Student: One arginine on the target, a LuxR family transcriptional regulator from Actinomycetes, has acidic, polar and hydrophobic side chains of an 86-residue minibinder gathered around it.

The target sequence is: MIRILLVDDHPVVRQGLKGMLVADDLEVVGDAGSGAEAITQAALLKPDVVLMDLRMPEMDGVAATAKIVGTGPRVLVLTTYETDSDILRAVEAGASGYLLKDSTTEDLIAAIRAASRGETVLAPSMVAKVVGQVRTPPLSAREAEVLKLVAKGMSNVEIGRTLFISEATVKTHLLRVFNKLGVSDRTAAVTTAMDRGMLQ

The starting binder is: SKEEEIERLEEEINFLFAQLNEAKREYKRKMAEIEEKYRILGSSPKNRREKRRAKEWLTAGYAFLILALYYKIRKAEERVEELRKQ

Computed backbone of the complex, before any changes:
């Protein structure tokens, strides 16, 4: 039995969601009309999944999500089709997924089941917005230092000596560089970084 | 100490990169599972729609996960840089 808390400041929306979420393995255990009430109800009811509206007066759903996620429940954000900043805010708050309020009953139930299993969920219509927000982290200062020394032809041992870190730590930094640049070896890392203007 | 916190953050970053690599592997594995399922079921119009939809939802979910992991890595790396400047 997947226990669900509904959070939206519109009673008609909560009522409609209760009518949609009818399945043998689902139970709506409560609802809340504000972020503050959602935090209180999540602590009391200990739901498995919280369906959270992002936009509510006084405390938006992002702030409530951040506080609830640390206590155990999985949070699925429900929203109208909104700006890219709403998706990033949901990610920063630790949401398990991001769905549209006009999702079909089938999609909503499937998303709740996936979230209860620890999976992440995103409405496919939102993928372009997520791709626009997905930016690999830049090279850290230490990673850039390591890569510059690689470009000079230094071995991992020599780099470790120069930077006062172990050879194992040098290798760790290089593997992070490979991941961030989307490459699999030292030569490709140097070439790619030069092509992107990341080495000076 | 500052050095202890930096070491703790570096371990967290290693863990986050491991999760990122696992997410990529799991995405490939689950995509293959969808392909196999619908190879067995056949290519009726209904099955083609269901296959496309399953792939779209899977891709979307992993895109969200990867964004979340990159965000956590960035924050941890920024904290390490801040500590090293002190």
């Amino acid at each position: 039995m997947i226990r669900i808390l509904l959070v939206d400041d519109h009673p008609v929306v909560r009522q409609g969601l209760k009518g949609m979420l009818v399945a043998d393995d689902l139970e709506v255990v409560g609802d809340a009309g504000s972020g503050a009430e959602a935090i209180t109800q999540a602590a009391l009811l200990k739901p498995d999944v919280v369906l959270m509206d992002l936009r509510m007066p006084e405390m938006d759903g992002v702030a409530a999500t951040a506080k609830i996620v640390g206590t155990g429940p999985r949070v699925l954000v429900l929203t109208t089709y909104e700006t890219d900043s709403d998706i990033l805010r949901a990610v920063e708050a630790g949401a398990s997924g991001y769905l549209l309020k006009d999702s079909t009953t089938e999609d909503l139930i499937a998303a709740i089941r996936a979230a209860s299993r620890g999976e992440t969920v995103l409405a496919p219509s939102m993928v372009a917005k997520v791709v626009g927000q997905v930016r690999t982290p830049p090279l850290s200062a230490r990673e850039a230092e390591v890569l510059k020394l690689v470009a000079k032809g230094m071995s991992n041992v020599e780099i470790g000596r120069t930077l006062f870190i172990s050879e194992a730590t040098v290798k760790t930094h290089l593997l992070r560089v490979f991941n961030k640049l989307g490459v699999s070896d030292r030569t490709a890392a140097v070439t790619t970084a030069m092509d992107r203007g990341m080495l000076q | 100490s500052k050095e202890e916190e930096i070491e703790r953050l570096e371990e967290e970053i290693n863990f986050l990169f491991a999760q990122l690599n696992e997410a990529k592997r799991e995405y490939k594995r689950k995509m293959a599972e969808i392909e196999e399922k619908y190879r067995i079921l056949g290519s009726s119009p209904k099955n083609r729609r269901e296959k496309r939809r399953a792939k779209e939802w899977l891709t979307a979910g992993y895109a969200f996960l990867i964004l979340a992991l990159y965000y956590k890595i960035r924050k941890a790396e920024e904290r390490v840089e801040e500590l090293r400047k002190q």

How do they fit together?

Tutor: All the structures and binding effects here are computed predictions rather than measurements. That arginine is target R176, met by E10, I13, N14 and F17 on the binder's first helix. The second helix lays W57, F64, L67 and Y70 across a largely hydrophobic surface that includes target V91, L99, L122 and V134.

Student: Binder E77, on the second helix, forms a salt bridge with target K180 but also lies near the like-charged E143. Is the E77D candidate worth pursuing for binding?

Tutor: Yes, it is predicted to bind better, and it becomes the best design so far. Aspartate keeps both the bridge and the acidic neighbour. Its shorter side chain may position the charge more favorably, but the contacts alone don't explain the gain.

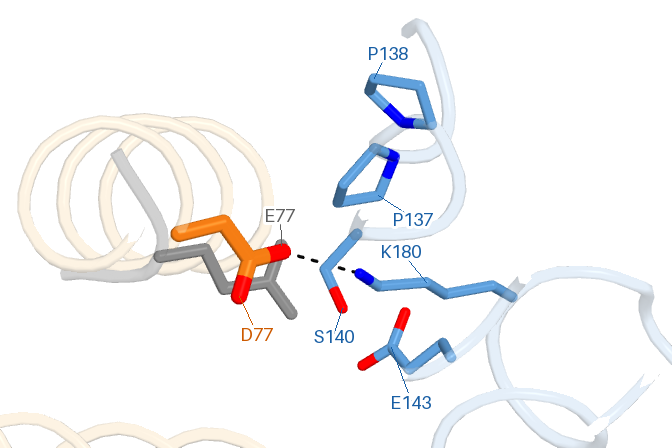
Binder E77D, with the old side chain in gray, the new one in orange, and target residues including S140, E143 and K180 in blue. Only one of the repeated predictions is pictured each time, with dashes for its possible hydrogen bonds; the text follows the consensus of the predictions, so the two can differ.

Student: Binder A60, on the same helix, rests against target L122 and P124. Is this binder improved by A60K?

Tutor: It appears not; predicted binding worsens sharply, so alanine stays. No reliable bound arrangement emerges. A long, charged lysine probably cannot fit where a methyl group meets a hydrophobic surface.

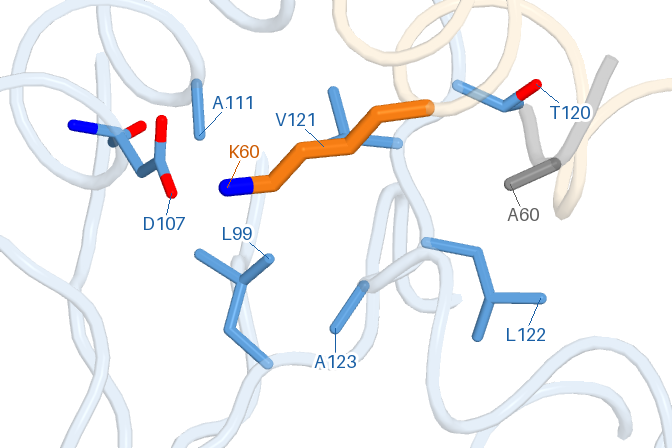
Binder A60K, overlaid on the earlier design's pose, near target L99, V121, L122 and A123.

Student: Toward the end of that helix, binder E81 touches target A141. What does E81M do to binding?

Tutor: It weakens predicted binding and is dropped. Methionine finds no lasting partner, and binder L67 loses its contact with target L88. A greasy side chain may be poorly suited to this edge of the interface.

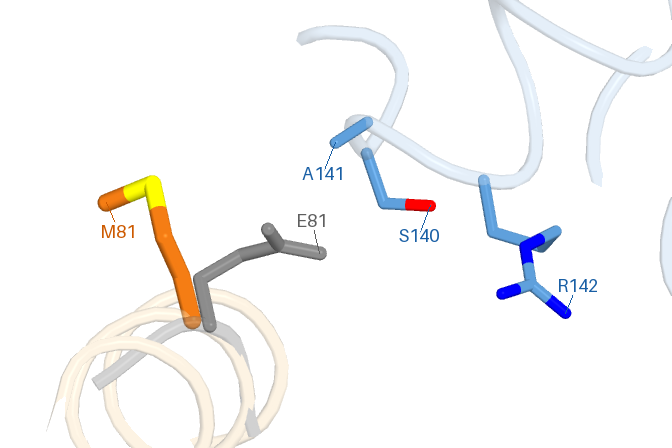
Binder E81M beside target S140, A141 and R142.

Student: On the first helix, binder F17 lies against target R176, N179 and K180. With F17Y, does the binder become less sticky toward the target?

Tutor: Yes, less sticky in the prediction, so phenylalanine remains. Tyrosine still meets target R176 and N179 but loses K180, while binder Y70 loses target R135. Accommodating the added hydroxyl may shift the ring.

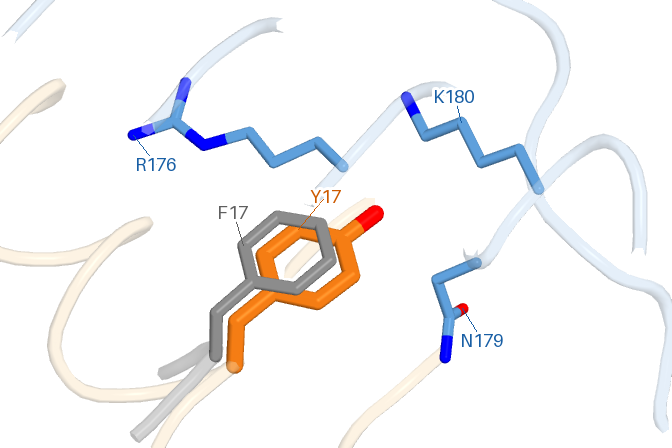
Binder F17Y beside target R176, N179 and K180.

Student: Further along that helix, binder K30 makes a salt bridge with target E119. Would you expect K30Y to loosen the binder's hold?

Tutor: Yes, the modelled hold loosens greatly, and lysine is kept. This candidate cannot be placed on the target with confidence. Tyrosine has no positive charge to offer the glutamate, which is a likely cause, though its bulk could also matter.

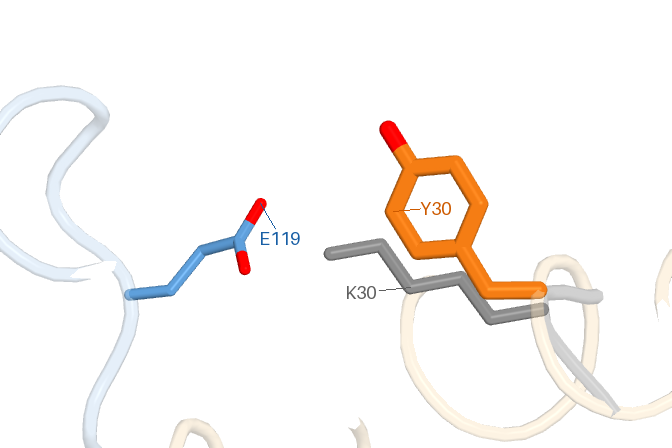
Binder K30Y, overlaid on the earlier design's pose, near target E119.

Student: Binder A63, on the second helix, just grazes target V130 and V134. Describe the predicted binding consequence of A63V.

Tutor: Improvement. A63V joins E77D in the best design so far. Valine's contacts remain light but now include target V127. Elsewhere, binder F64 gains target A95, while binder W57 loses target L122. A little more hydrocarbon plausibly fills the space beside these valines better.

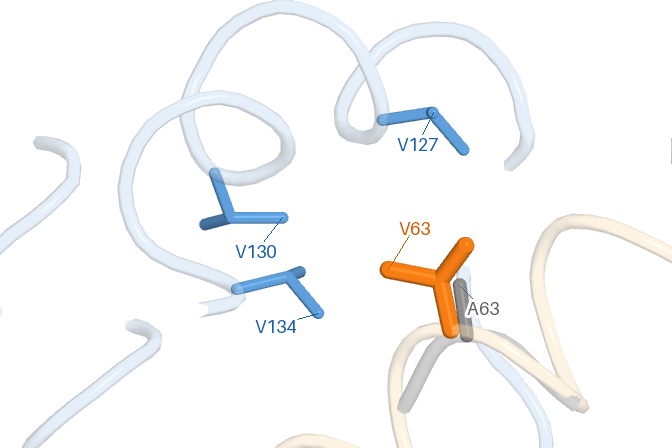
Binder A63V beside target V127, V130 and V134.

Student: Binder N14, on the first helix, hydrogen-bonds to target R176. Is N14D worth pursuing?

Tutor: Not for binding; the prediction is about the same, so asparagine stays. The hydrogen bond becomes a salt bridge, and binder L67 picks up target Q133. The cost of drawing a charge out of water may cancel the added attraction.

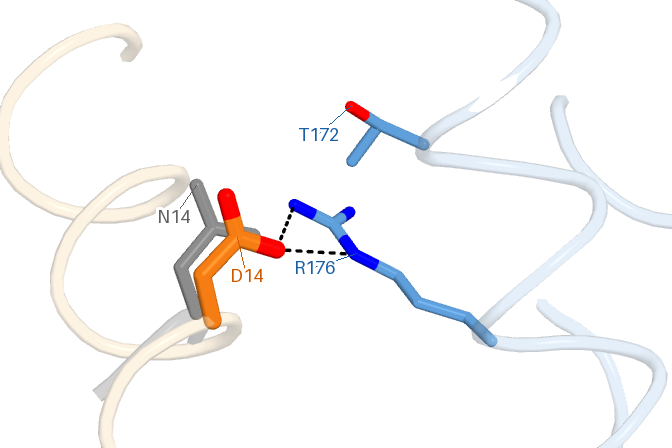
Binder N14D beside target T172 and R176.

Student: Binder A68, on the second helix, makes only faint contact with target V91. Is this binder improved by A68M?

Tutor: It appears not; computed binding hardly moves, and the change is left behind. Methionine brushes target V91, A95 and T120, perhaps too loosely to repay the cost of ordering a flexible side chain.

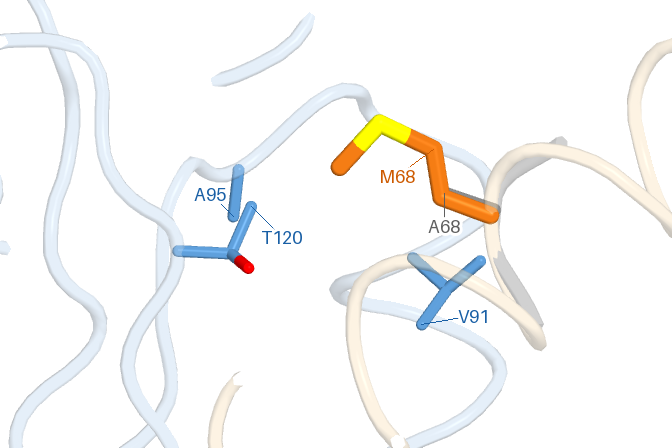
Binder A68M beside target V91, A95 and T120.

Student: Binder F64, midway along that helix, nestles among target I87, V91, A95, S96, G97, Y98, T120 and L122. What does F64Q do to binding?

Tutor: It severely weakens predicted binding, so phenylalanine is retained. There is no trustworthy pose from which to read new contacts. The pocket probably needs a broad nonpolar ring, which glutamine's polar amide cannot replace.

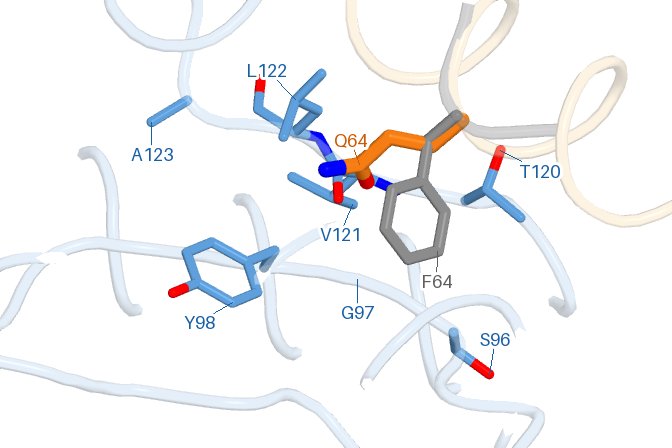
Binder F64Q, overlaid on the earlier design's pose, near target S96, G97, Y98, T120 and L122.

Student: Binder I13, on the first helix, leans on target R176. With I13E, does the binder become less sticky?

Tutor: No, it is predicted to be about equally sticky, and isoleucine stays. Glutamate keeps that packing and adds a salt bridge to the arginine, while binder L67 gains target Q133. However, the new charge also sits near target E143, so attraction and repulsion may offset each other.

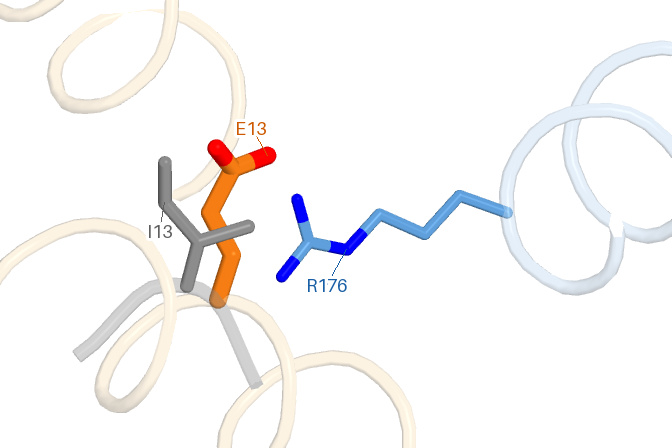
Binder I13E beside target R176.

Student: In the best design so far, binder E81 only skims target A141. Would you expect E81S to loosen the hold?

Tutor: No, the modelled hold is essentially unchanged, and glutamate remains. Serine has no stable target contact, while binder W57 regains target L122. Methionine also lacked a partner here yet fared worse, before A63V was added, so losing the A141 contact is unlikely to explain that decline by itself.

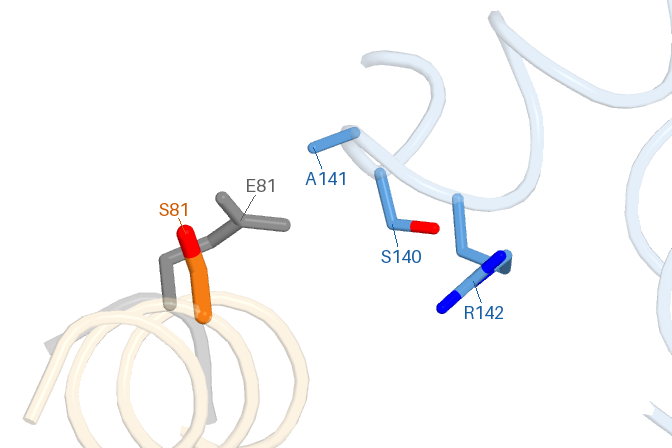
Binder E81S beside target S140, A141 and R142.

Student: Binder E56, earlier in the second helix, sits against target P124. What is the predicted binding consequence of E56F?

Tutor: Decline, and a large one, so glutamate stays. The candidate has no convincing docked position. A rigid ring may crowd the proline, or this spot may favor a water-loving side chain, but the contacts don't settle it.

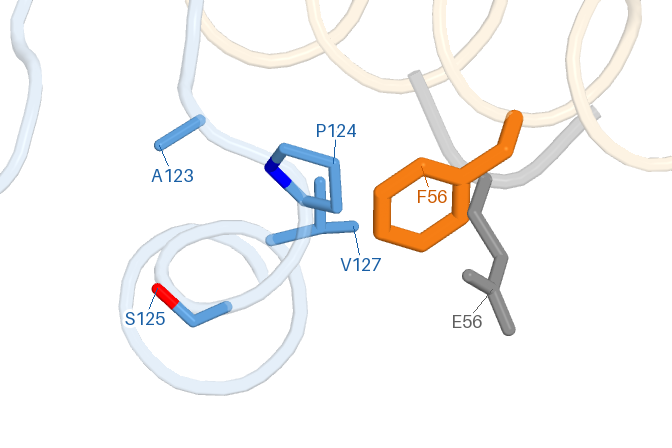
Binder E56F beside target A123, P124, S125 and V127.

Student: Binder G61, on the same helix, makes a backbone hydrogen bond with target T120. Is G61L worth pursuing for binding?

Tutor: No, it is predicted to bind far worse, and glycine is kept. How this candidate would sit is uncertain. Glycine likely lets the helix approach the target loop closely, and a leucine side chain would push them apart.

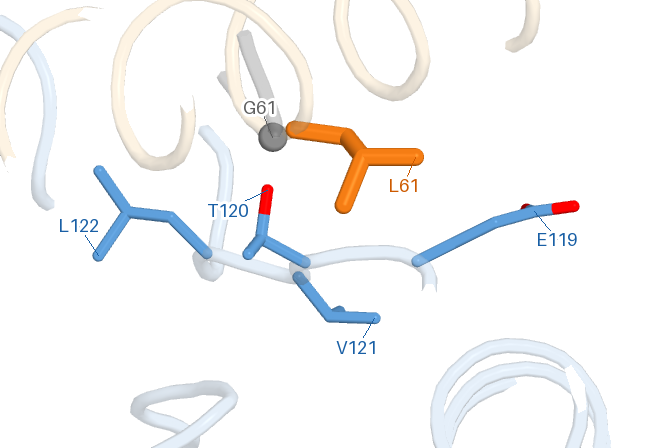
Binder G61L, overlaid on the earlier design's pose, near target E119, T120, V121 and L122.

Student: Back at binder I13, which rests on target R176, is the design improved by I13K?

Tutor: It appears not; predicted binding is much the same, so isoleucine again stays. Lysine lies against the arginine despite their like charges, and binder L67 gains target Q133. Since either charge is tolerated, contact through the side chain's carbon stem may matter more here than the group at its tip.

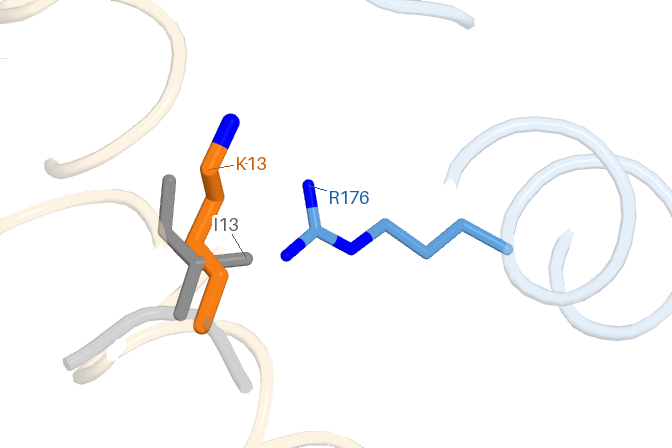
Binder I13K beside target R176.

Student: Binder W57, on the second helix, spreads across target L99, D107, V121, A123 and P124. What does W57H do to binding?

Tutor: It weakens computed binding drastically, so tryptophan remains. No dependable complex is predicted. Histidine is aromatic too, but it is probably too small and polar to cover this mostly hydrophobic patch.

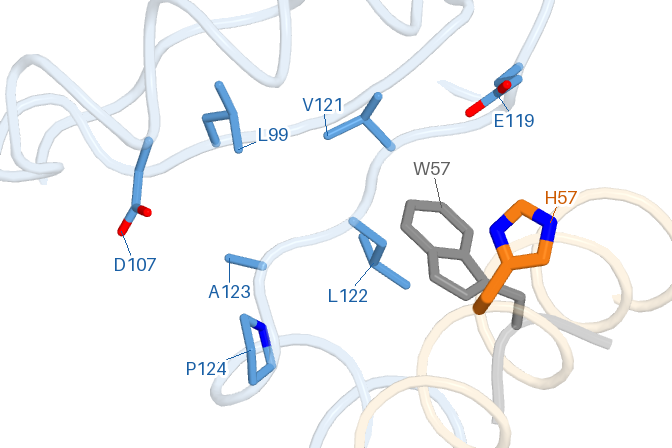
Binder W57H beside target L99, D107, V121, A123 and P124.

Student: Binder D77 touches target S140 and forms its salt bridge to K180, with E143 nearby. With D77A, does the binder become less sticky?

Tutor: Yes, far less sticky by prediction, so aspartate stays. Alanine makes no persistent target contact. The first helix is affected too: binder E10 and N14 lose their hydrogen bonds to target R176, and binder I13 loses its packing there, although binder E7 gains a salt bridge to that arginine. Both glutamate and aspartate at position 77 pair with target K180, which suggests that an acid here helps hold this end of the binder in place.

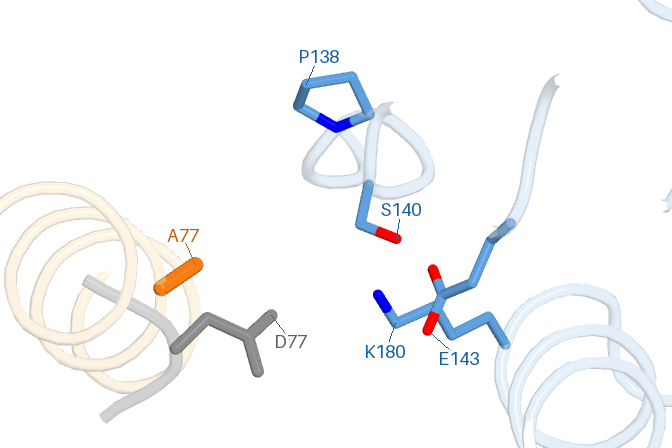
Binder D77A beside target P138, S140, E143 and K180.

Student: Which design comes out best overall?

Tutor: The one carrying E77D and A63V, which is predicted to bind far better than the starting design, with a confidently modelled interface.

Its sequence is: SKEEEIERLEEEINFLFAQLNEAKREYKRKMAEIEEKYRILGSSPKNRREKRRAKEWLTAGYVFLILALYYKIRKADERVEELRKQ

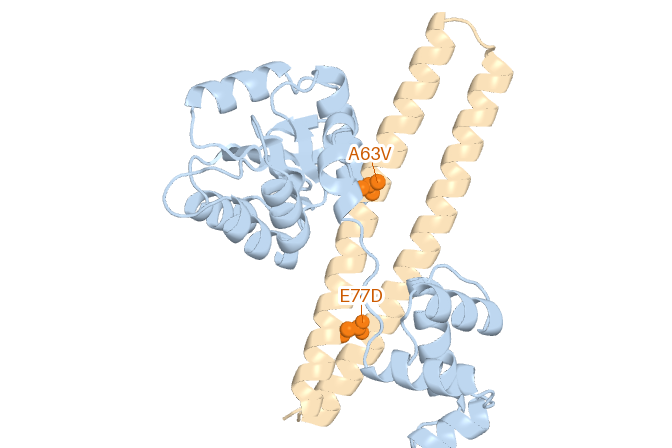
The whole final complex, with the target in pale blue, the binder in pale orange, and the changed binder side chains V63 and D77 as orange spheres.

Student: What does this target want from a binder?

Tutor: The predictions favor large aromatic side chains at the heart of the second helix: binder W57 over the patch around target L99 and P124, and binder F64 among target V91, Y98 and L122. Between them, they favor very small residues at binder positions 60 and 61, and valine over alanine at 63, facing the target's valines.

Around that core, they favor matched charges, with binder K30 opposite target E119 and an acid at binder position 77, preferably aspartate, opposite target K180. Binder F17 does better than tyrosine beside target R176, and binder E56 far better than phenylalanine beside target P124.

Binder positions 13, 14 and 68 tolerate the changes tried without benefiting, even when a new salt bridge forms, and position 81 accepts serine but fares worse with methionine. Above all, the predictions argue against putting smaller, polar residues in place of the core aromatics, adding bulk where the helix runs close to the target, or removing the charges at binder positions 30 and 77.